A glutamate on a helix of this target, a BON domain-containing protein from Betaproteobacteria, sits in the middle of a site that spans the helix face and a neighbouring strand. The binder is a nanobody, numbered sequentially along its chain rather than by an antibody scheme. Every structure and outcome here is computed, with each effect reflecting how a predicted interface is rated, and nothing is measured.

Target sequence: MKKTSLILLCSVFLFTACSTTPGQEAKAPSDPKLTGVALAAAVKGSLDNDLALQKFNLKVKAKDADVTIEGAVDEGEQIALAGMIAEKVKGVRYVDNKIDAKN

Starting nanobody: QVQLVESGGGLVQAGGSLRLSCAASGFIVDEVNVYWYRQAPGKEREWVAAIFRRSSRTEYADSVKGRFTISRDNAKNTVYLQMNSLKPEDTAVYYCYVYAGGRYWGQGTQVTVSA

A model of the two together, with the target as the first chain:
């Protein structure tokens, strides 16, 4: 009676795995870790793609996996944003945030 | 193993103060930038304050500037957020965050400010 209908429901629905996995922040790029000049270029690209930061043309240097950001922005919030963006780039270990705020 | 543990949250009346702690283990807190974030119900997580690697430099969101102070105690490997003149709009779960070879968040500590 009850035990026979169990099977039918389970099999259909892997297909509607539309229910997003809660852990689907899978940032799973398998790119190799960048270092040095290549890492600096990747960080620079990320900063230049940000709408709030692109106008400041921030400078990026890297030694191995350690990144330094230099330049000037308008507000302290932009300094923190730049650090956070740089820290999210794959391969970055430490960020020395040397950006100054004009205000 | 990198861990961050926030504490010090609670219920407080408007105008009151709280000090949050972010105790770090598995890395040296002076070697990374440390950030406080908060998330109010139904809102996106927003940045609150930062203290920078190997430096006394700090930055604050405009909404908390002058009321909140971030600090670091290297002997205790802990970062603090002193929150003064609290307002109901400061009600949120507060998280500390670092990047230390990976992205690490604490579990959060609830701050509730009643009118």
């Amino acid at each position: 009676m009850k035990k026979t209908s169990l099977i039918l429901l389970c099999s259909v629905f892997l297909f509607t795995a539309c229910s997003t996995t809660p852990g689907q922040e899978a940032k799973a790029p398998s790119d190799p870790k960048l270092t040095g000049v290549a890492l600096a270029a990747a960080v620079k690209g990320s900063l230049d793609n940000d709408l709030a930061l692109q106008k400041f043309n921030l400078k990026v240097k890297a030694k191995d996996a350690d990144v330094t950001i230099e330049g000037a922005v308008d507000e302290g919030e932009q300094i923190a944003l730049a650090g956070m963006i740089a820290e999210k780039v794959k391969g970055v270990r430490y960020v020395d945030n040397k950006i100054d705020a004009k205000n | 193993q990198v861990q961050l543990v926030e504490s010090g949250g609670g219920l407080v009346q408007a105008g009151g103060s709280l000090r949050l702690s972010c105790a770090a283990s598995g890395f040296i807190v002076d070697e990374v930038n440390v950030y406080w974030y908060r998330q109010a119900p139904g809102k996106e997580r927003e940045w609150v304050a930062a203290i920078f690697r190997r430096s006394s430099r700090t930055e604050y969101a405009d909404s908390v500037k002058g009321r909140f102070t971030i600090s670091r105690d290297n002997a205790k490997n802990t970062v603090y957020l002193q929150m003064n003149s609290l307002k109901p709009e400061d009600t949120a779960v507060y998280y500390c965050y670092v990047y230390a070879g990976g992205r690490y968040w604490g579990q959060g500590t609830q701050v509730t400010v009643s009118a």

That glutamate is the target's Glu87. In the starting model, it takes hydrogen bonds from the binder's Asn33 and Tyr35, both in CDR1. The binder's framework residues Tyr37 and Trp47 cover more of the helix, at the target's Met84, Glu77 and Ala80. CDR2 reaches along the strand around the target's Tyr94 and Asp96, while CDR3 lies by the target's Glu87 and Lys88. All edits are to the binder, and each variant is built on the best design so far and compared with it.

E59G/Y99D is predicted to bind far worse than the start. The binder's Glu59, in CDR2, rests against the target's Gly76 and Ile79, and its Tyr99, in CDR3, lies on Glu87 and hydrogen-bonds to the Val92 backbone. The variant cannot be placed reliably. Glycine removes a side chain and aspartate brings negative charge towards Glu87, so either could be responsible.

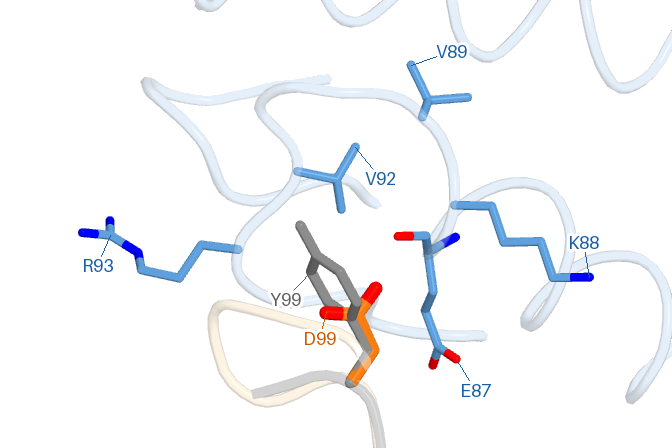
Y99D overlaid on the earlier pose, with the old side chain gray, the new one orange and the target's Glu87, Lys88 and Val92 blue. Only one of the repeated predictions is pictured each time, with dashes for its possible hydrogen bonds; the description keeps to bonds found in a majority of the models.

R54P comes out behind in the prediction, with no dependable binding arrangement. The binder's Arg54, in CDR2, has no consistent contact with the target, so lost contacts do not explain this. Proline restricts the backbone and may distort the loop carrying the neighbouring Arg53.

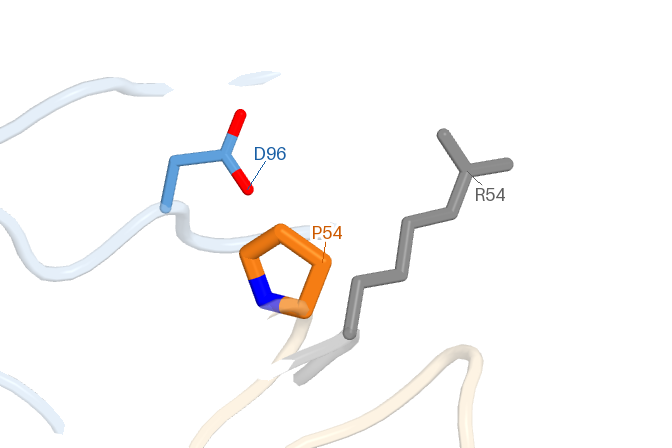
R54P overlaid on the earlier pose, near the target's Asp96.

R53K/R103Y is predicted to bind worse. The binder's Arg53 lies against the target's Tyr94 and forms a salt bridge with Asp96, while Arg103 in CDR3 touches the target's Lys88. Lysine keeps the charge but lacks arginine's flat, hydrogen-bonding end group. The variant's position is uncertain, however, and the effects of the edits cannot be separated.

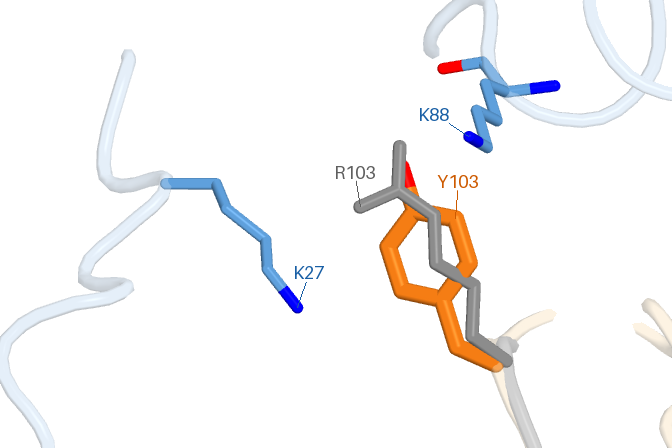
R103Y overlaid on the earlier pose, with the target's Lys27 and Lys88.

With Y35R/R53V, the design comes out behind in the prediction and has no settled placement. The binder's Tyr35 covers the target's Ala80 as well as bonding to Glu87. Arginine could in principle pair with that glutamate, but it may fit the helix less well than a ring. Valine at 53 also gives up the charge that pairs with the target's Asp96.

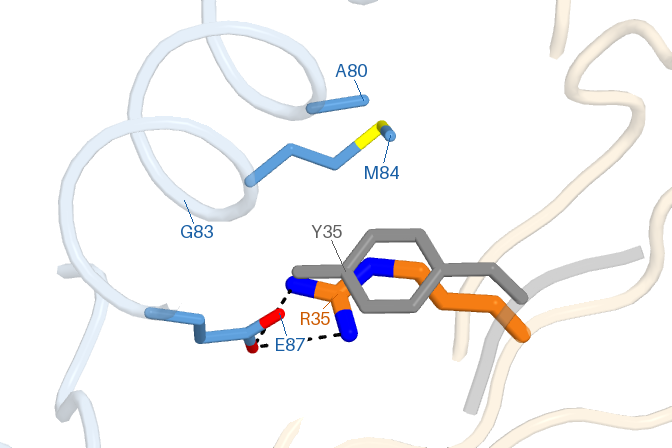
Y35R beside the target's Ala80, Met84 and Glu87.

V32R is predicted to bind far better. The binder's Val32, in CDR1, simply rests on the target's Tyr94. Arginine keeps that contact and adds a hydrogen bond to the backbone of the target's Arg93, while the binder's Tyr99 gains contact with Lys88. The likely advantage is a side chain long enough to lie along the ring and still reach a polar partner. This becomes the best design so far.

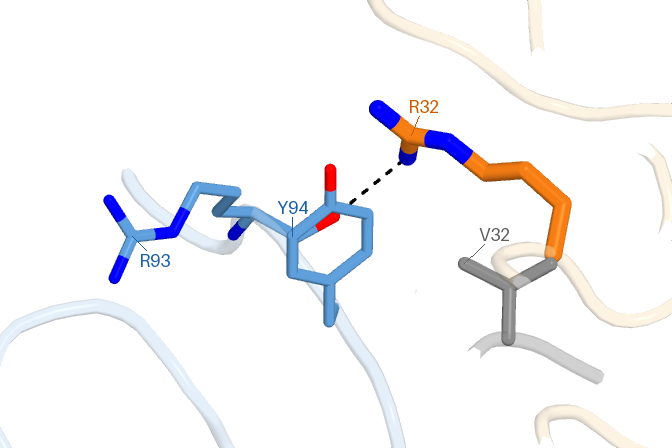
V32R with the target's Arg93 and Tyr94.

E31R/Y99I comes out behind in the prediction. In CDR1, the binder's Glu31 only grazes the target's Tyr94, and arginine makes fuller contact. Isoleucine at 99 touches the target's Glu87 and Lys88, just as tyrosine does. The contacts alone do not account for the decline.

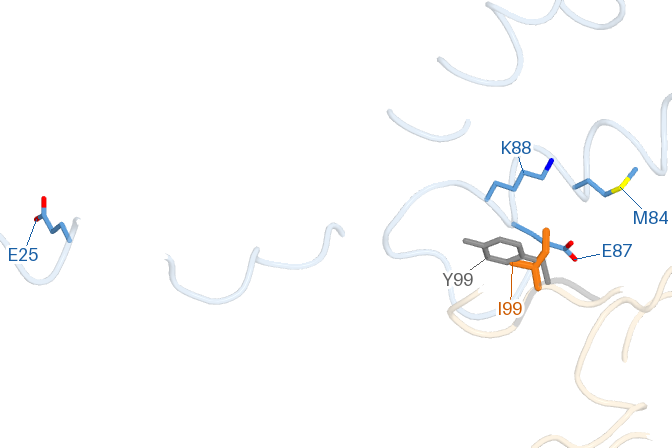
Y99I with the target's Met84, Glu87 and Lys88.

For A50R/R53G, the prediction is far worse binding, and no trustworthy pose emerges. The binder's Ala50, in CDR2, just brushes the target's Ala80, so a long arginine may crowd the helix. Glycine at 53 also removes the side chain that meets the target's Tyr94 and Asp96. Either change could be costly.

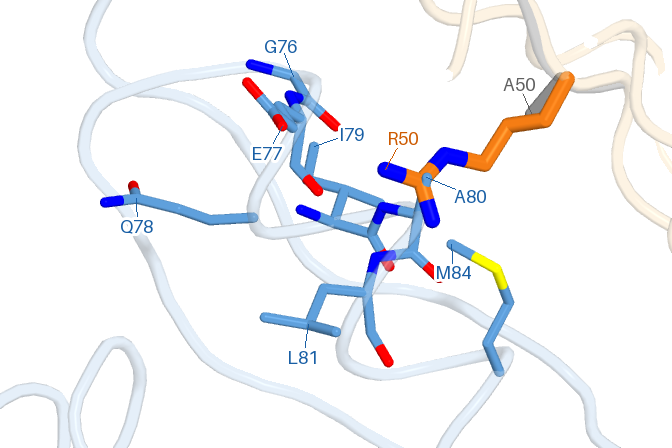
A50R overlaid on the earlier pose, near the target's Ile79, Ala80 and Met84.

Y99I alone comes out far behind in the prediction. The binder's Tyr99 lies against the target's Glu87 and Lys88, whereas the isoleucine variant cannot be positioned with confidence. In this sequence, the smaller, branched side chain is a poor substitute. The milder decline with E31R/Y99I suggests that Arg31 partly offsets it.

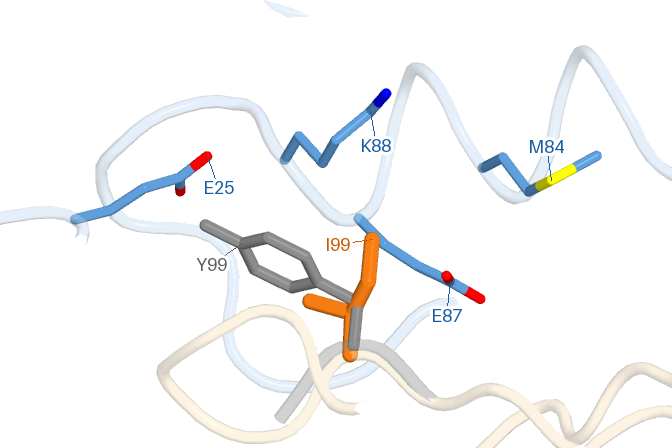
Y99I overlaid on the earlier pose, with the target's Met84, Glu87 and Lys88.

Y99F is predicted to bind far worse. Phenylalanine still meets the target's Glu87 and Lys88 and differs from tyrosine only in lacking the hydroxyl. That group may matter in this setting, but the starting hydrogen bond to the target's Val92 is already absent from the best design so far, so the contacts leave the loss unexplained.

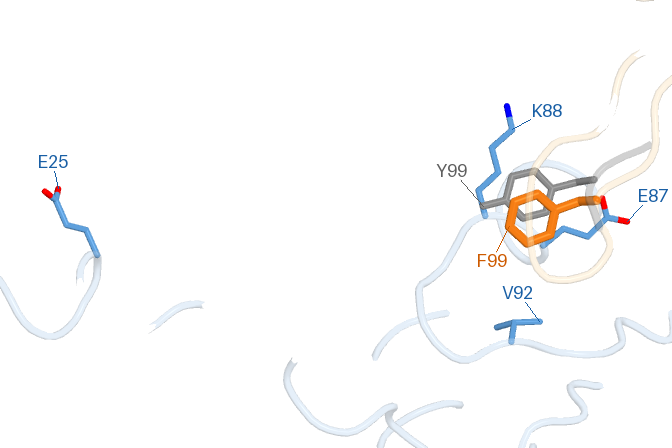
Y99F with the target's Glu87, Lys88 and Val92.

N33I/Y99E falls far behind in the prediction and yields no reliable complex. The binder's Asn33 links helix and strand by hydrogen-bonding to the target's Glu87 and the Val95 backbone, which an isoleucine side chain cannot do. Glutamate at 99 also puts a like charge near Glu87. Both are plausible costs, and neither is isolated.

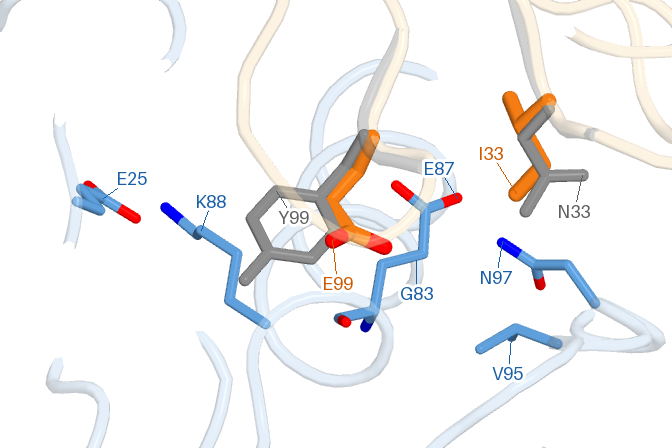
N33I and Y99E overlaid on the earlier pose, with the target's Glu87, Lys88 and Val95.

F52H/Y104F is predicted to bind worse. The binder's Phe52, in CDR2, sits against the target's Ile79 and Asn97, and the more polar histidine keeps only Asn97. Position 104, in CDR3, has no lasting target contact with either ring. Polarity beside Ile79 may be unwelcome, though an indirect effect of Y104F remains possible.

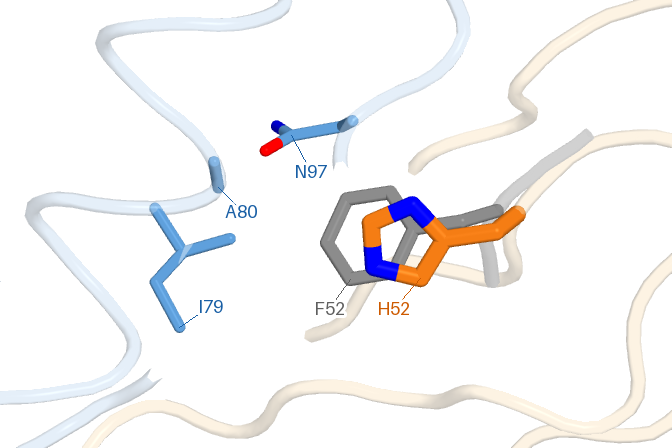
F52H near the target's Ile79, Ala80 and Asn97.

F52L/R103D is predicted to bind better. Leucine at 52 also keeps the target's Asn97 and loses Ile79, so that contact appears dispensable. In the best design so far, the binder's Arg103 sits close to the target's Lys88, positive against positive, and aspartate turns this into a salt bridge. The charge reversal is an appealing explanation, although leucine may contribute. Both edits are carried forward.

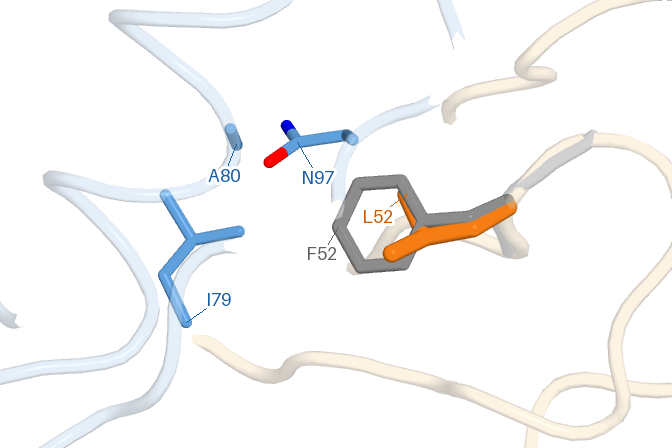
F52L near the target's Ile79, Ala80 and Asn97.

Y99I/D103E comes out ahead in the prediction, and both edits are kept. Isoleucine at 99 retains the target's Glu87 and Lys88 and adds hydrophobic contact with Met84. Glutamate at 103, longer than aspartate, keeps the salt bridge and also lies against Lys88. The binder's Asn33 settles closer against Glu87 as well. Since Y99I fares badly alongside Phe52 and Arg103, its effect may depend on the surrounding sequence, or Glu103 may outweigh its cost.

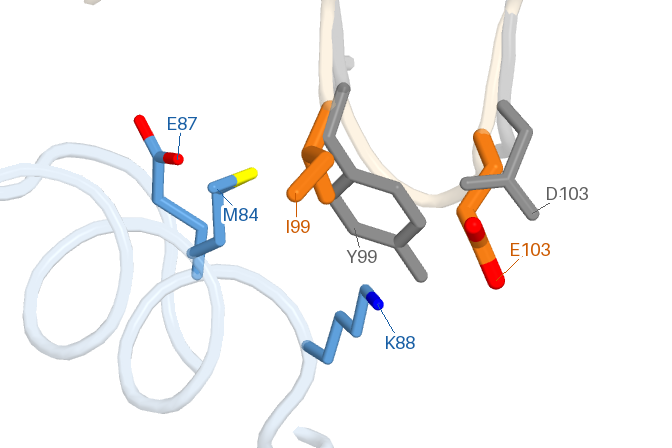
Y99I and D103E with the target's Met84, Glu87 and Lys88.

Y35F/R57K is predicted to bind far worse, with no clear docking position. The binder's Tyr35 now contacts the target's Ala80, Met84 and Glu87, and phenylalanine lacks the hydroxyl that bonds to Glu87. In CDR2, the binder's Arg57 hydrogen-bonds to the backbone of the target's Ile99, which the shorter lysine may not reach. Both edits look conservative, yet each puts a specific bond at risk.

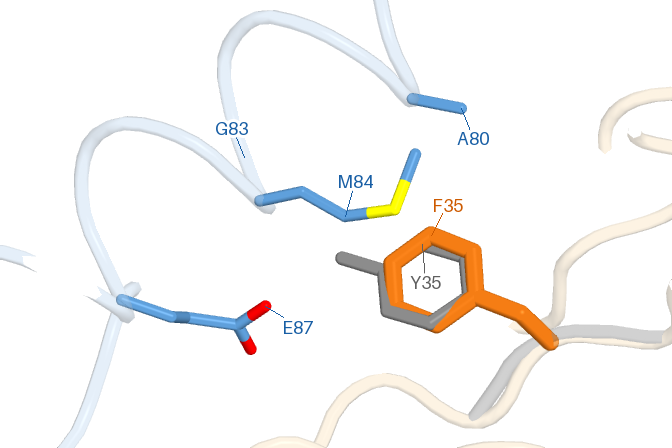
Y35F overlaid on the earlier pose, with the target's Ala80, Met84 and Glu87.

The prediction puts L52A/R53G far behind. The binder loses Leu52's contact with the target's Asn97 and Arg53's salt bridge to Asp96, and both small replacements merely skim Tyr94. The binder's Arg54 now pairs with the target's Asp66 and makes a backbone hydrogen bond to Tyr94, but comes near the like-charged Arg93. The binder's Glu31 and Arg32 leave Tyr94, and its Glu59 leaves Gly76. Trimming CDR2 seems to shift the whole interface.

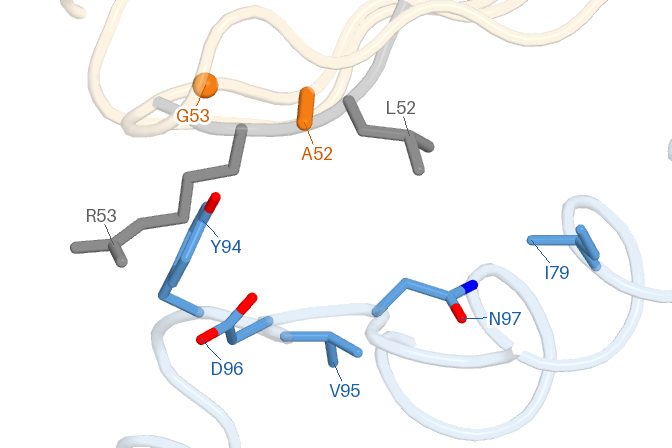
L52A and R53G with the target's Tyr94, Asp96 and Asn97.

Y35V is predicted to bind far worse, and its placement is unresolved. Valine is probably too short to span the target's Ala80, Met84 and Glu87, and it cannot hydrogen-bond to the glutamate. As a lone edit, it shows that the prediction depends on the binder's Tyr35, without separating ring from hydroxyl.

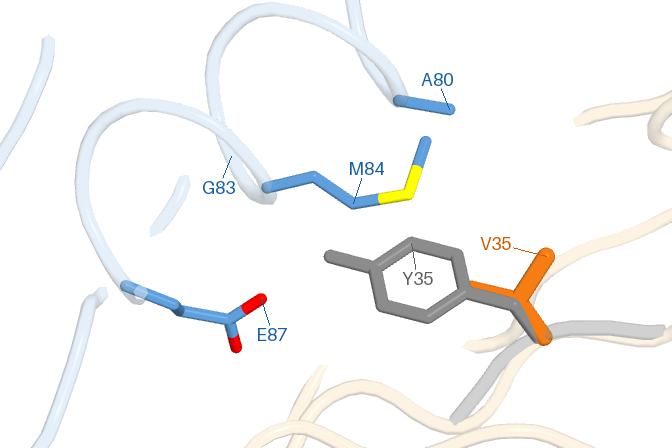
Y35V overlaid on the earlier pose, with the target's Ala80, Met84 and Glu87.

Y35F/I99Q comes out far behind in the prediction, again without a credible pose. The binder loses the Tyr35 hydroxyl that bonds to the target's Glu87, and polar glutamine replaces the isoleucine lying against Met84, Glu87 and Lys88. Both variants containing Y35F fare badly, which points towards the hydroxyl, but each carries another edit.

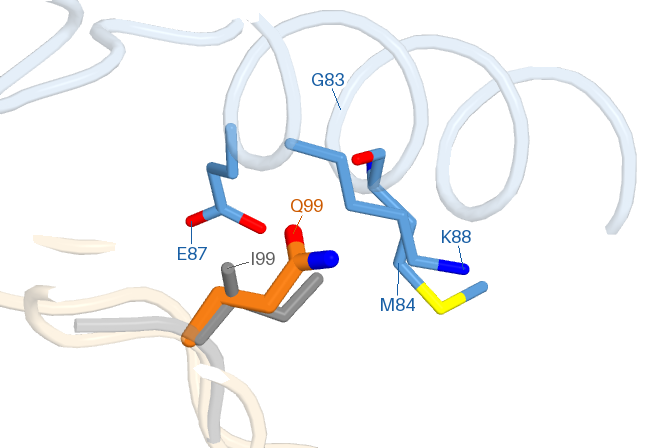
I99Q overlaid on the earlier pose, with the target's Met84, Glu87 and Lys88.

The best design overall carries V32R/F52L/Y99I/R103E relative to the start. It is predicted to bind far better than the starting nanobody, and its interface is modelled with confidence.

Final nanobody: QVQLVESGGGLVQAGGSLRLSCAASGFIVDERNVYWYRQAPGKEREWVAAILRRSSRTEYADSVKGRFTISRDNAKNTVYLQMNSLKPEDTAVYYCYVIAGGEYWGQGTQVTVSA

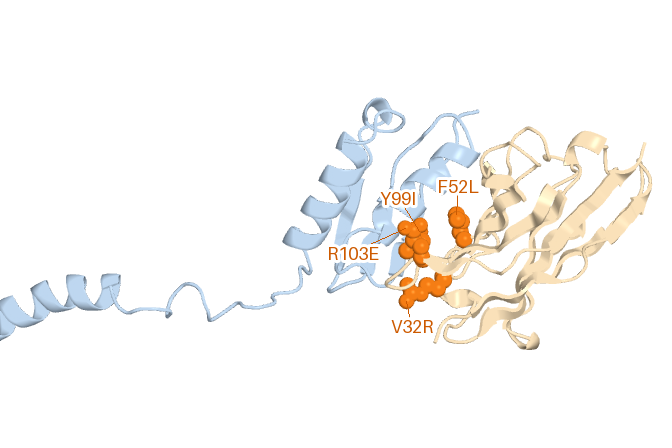
The whole final complex, with the target pale blue, the binder pale orange and the side chains that differ from the start as orange spheres.

On the helix, the predictions favor hydrogen-bond donors for the target's Glu87, supplied by the binder's Asn33 and Tyr35, with the stronger evidence for Tyr35. The target's Met84 is covered by the binder's Tyr35, Tyr37, Tyr97 and Ile99, and its Lys88 appears to suit an acidic partner at binder position 103. Position 99 depends on context: tyrosine is preferred while Phe52 and Arg103 are present, and isoleucine works together with Leu52 and Glu103.

Along the strand, the predictions favor arginine at binder position 32, lying on the target's Tyr94 and reaching the Arg93 backbone, which is the clearest gain from a single edit. They also support keeping the binder's Arg53 for the target's Asp96, leucine at 52 beside Asn97, and Arg57 for the target's Ile99 backbone, though these positions are only ever edited in pairs.

The predictions argue against replacing the binder's Tyr35 or putting proline at 54. With less certainty, they also disfavor shrinking the side chains at 52 and 53 to alanine and glycine, crowding position 50, and placing an acid or glutamine at 99.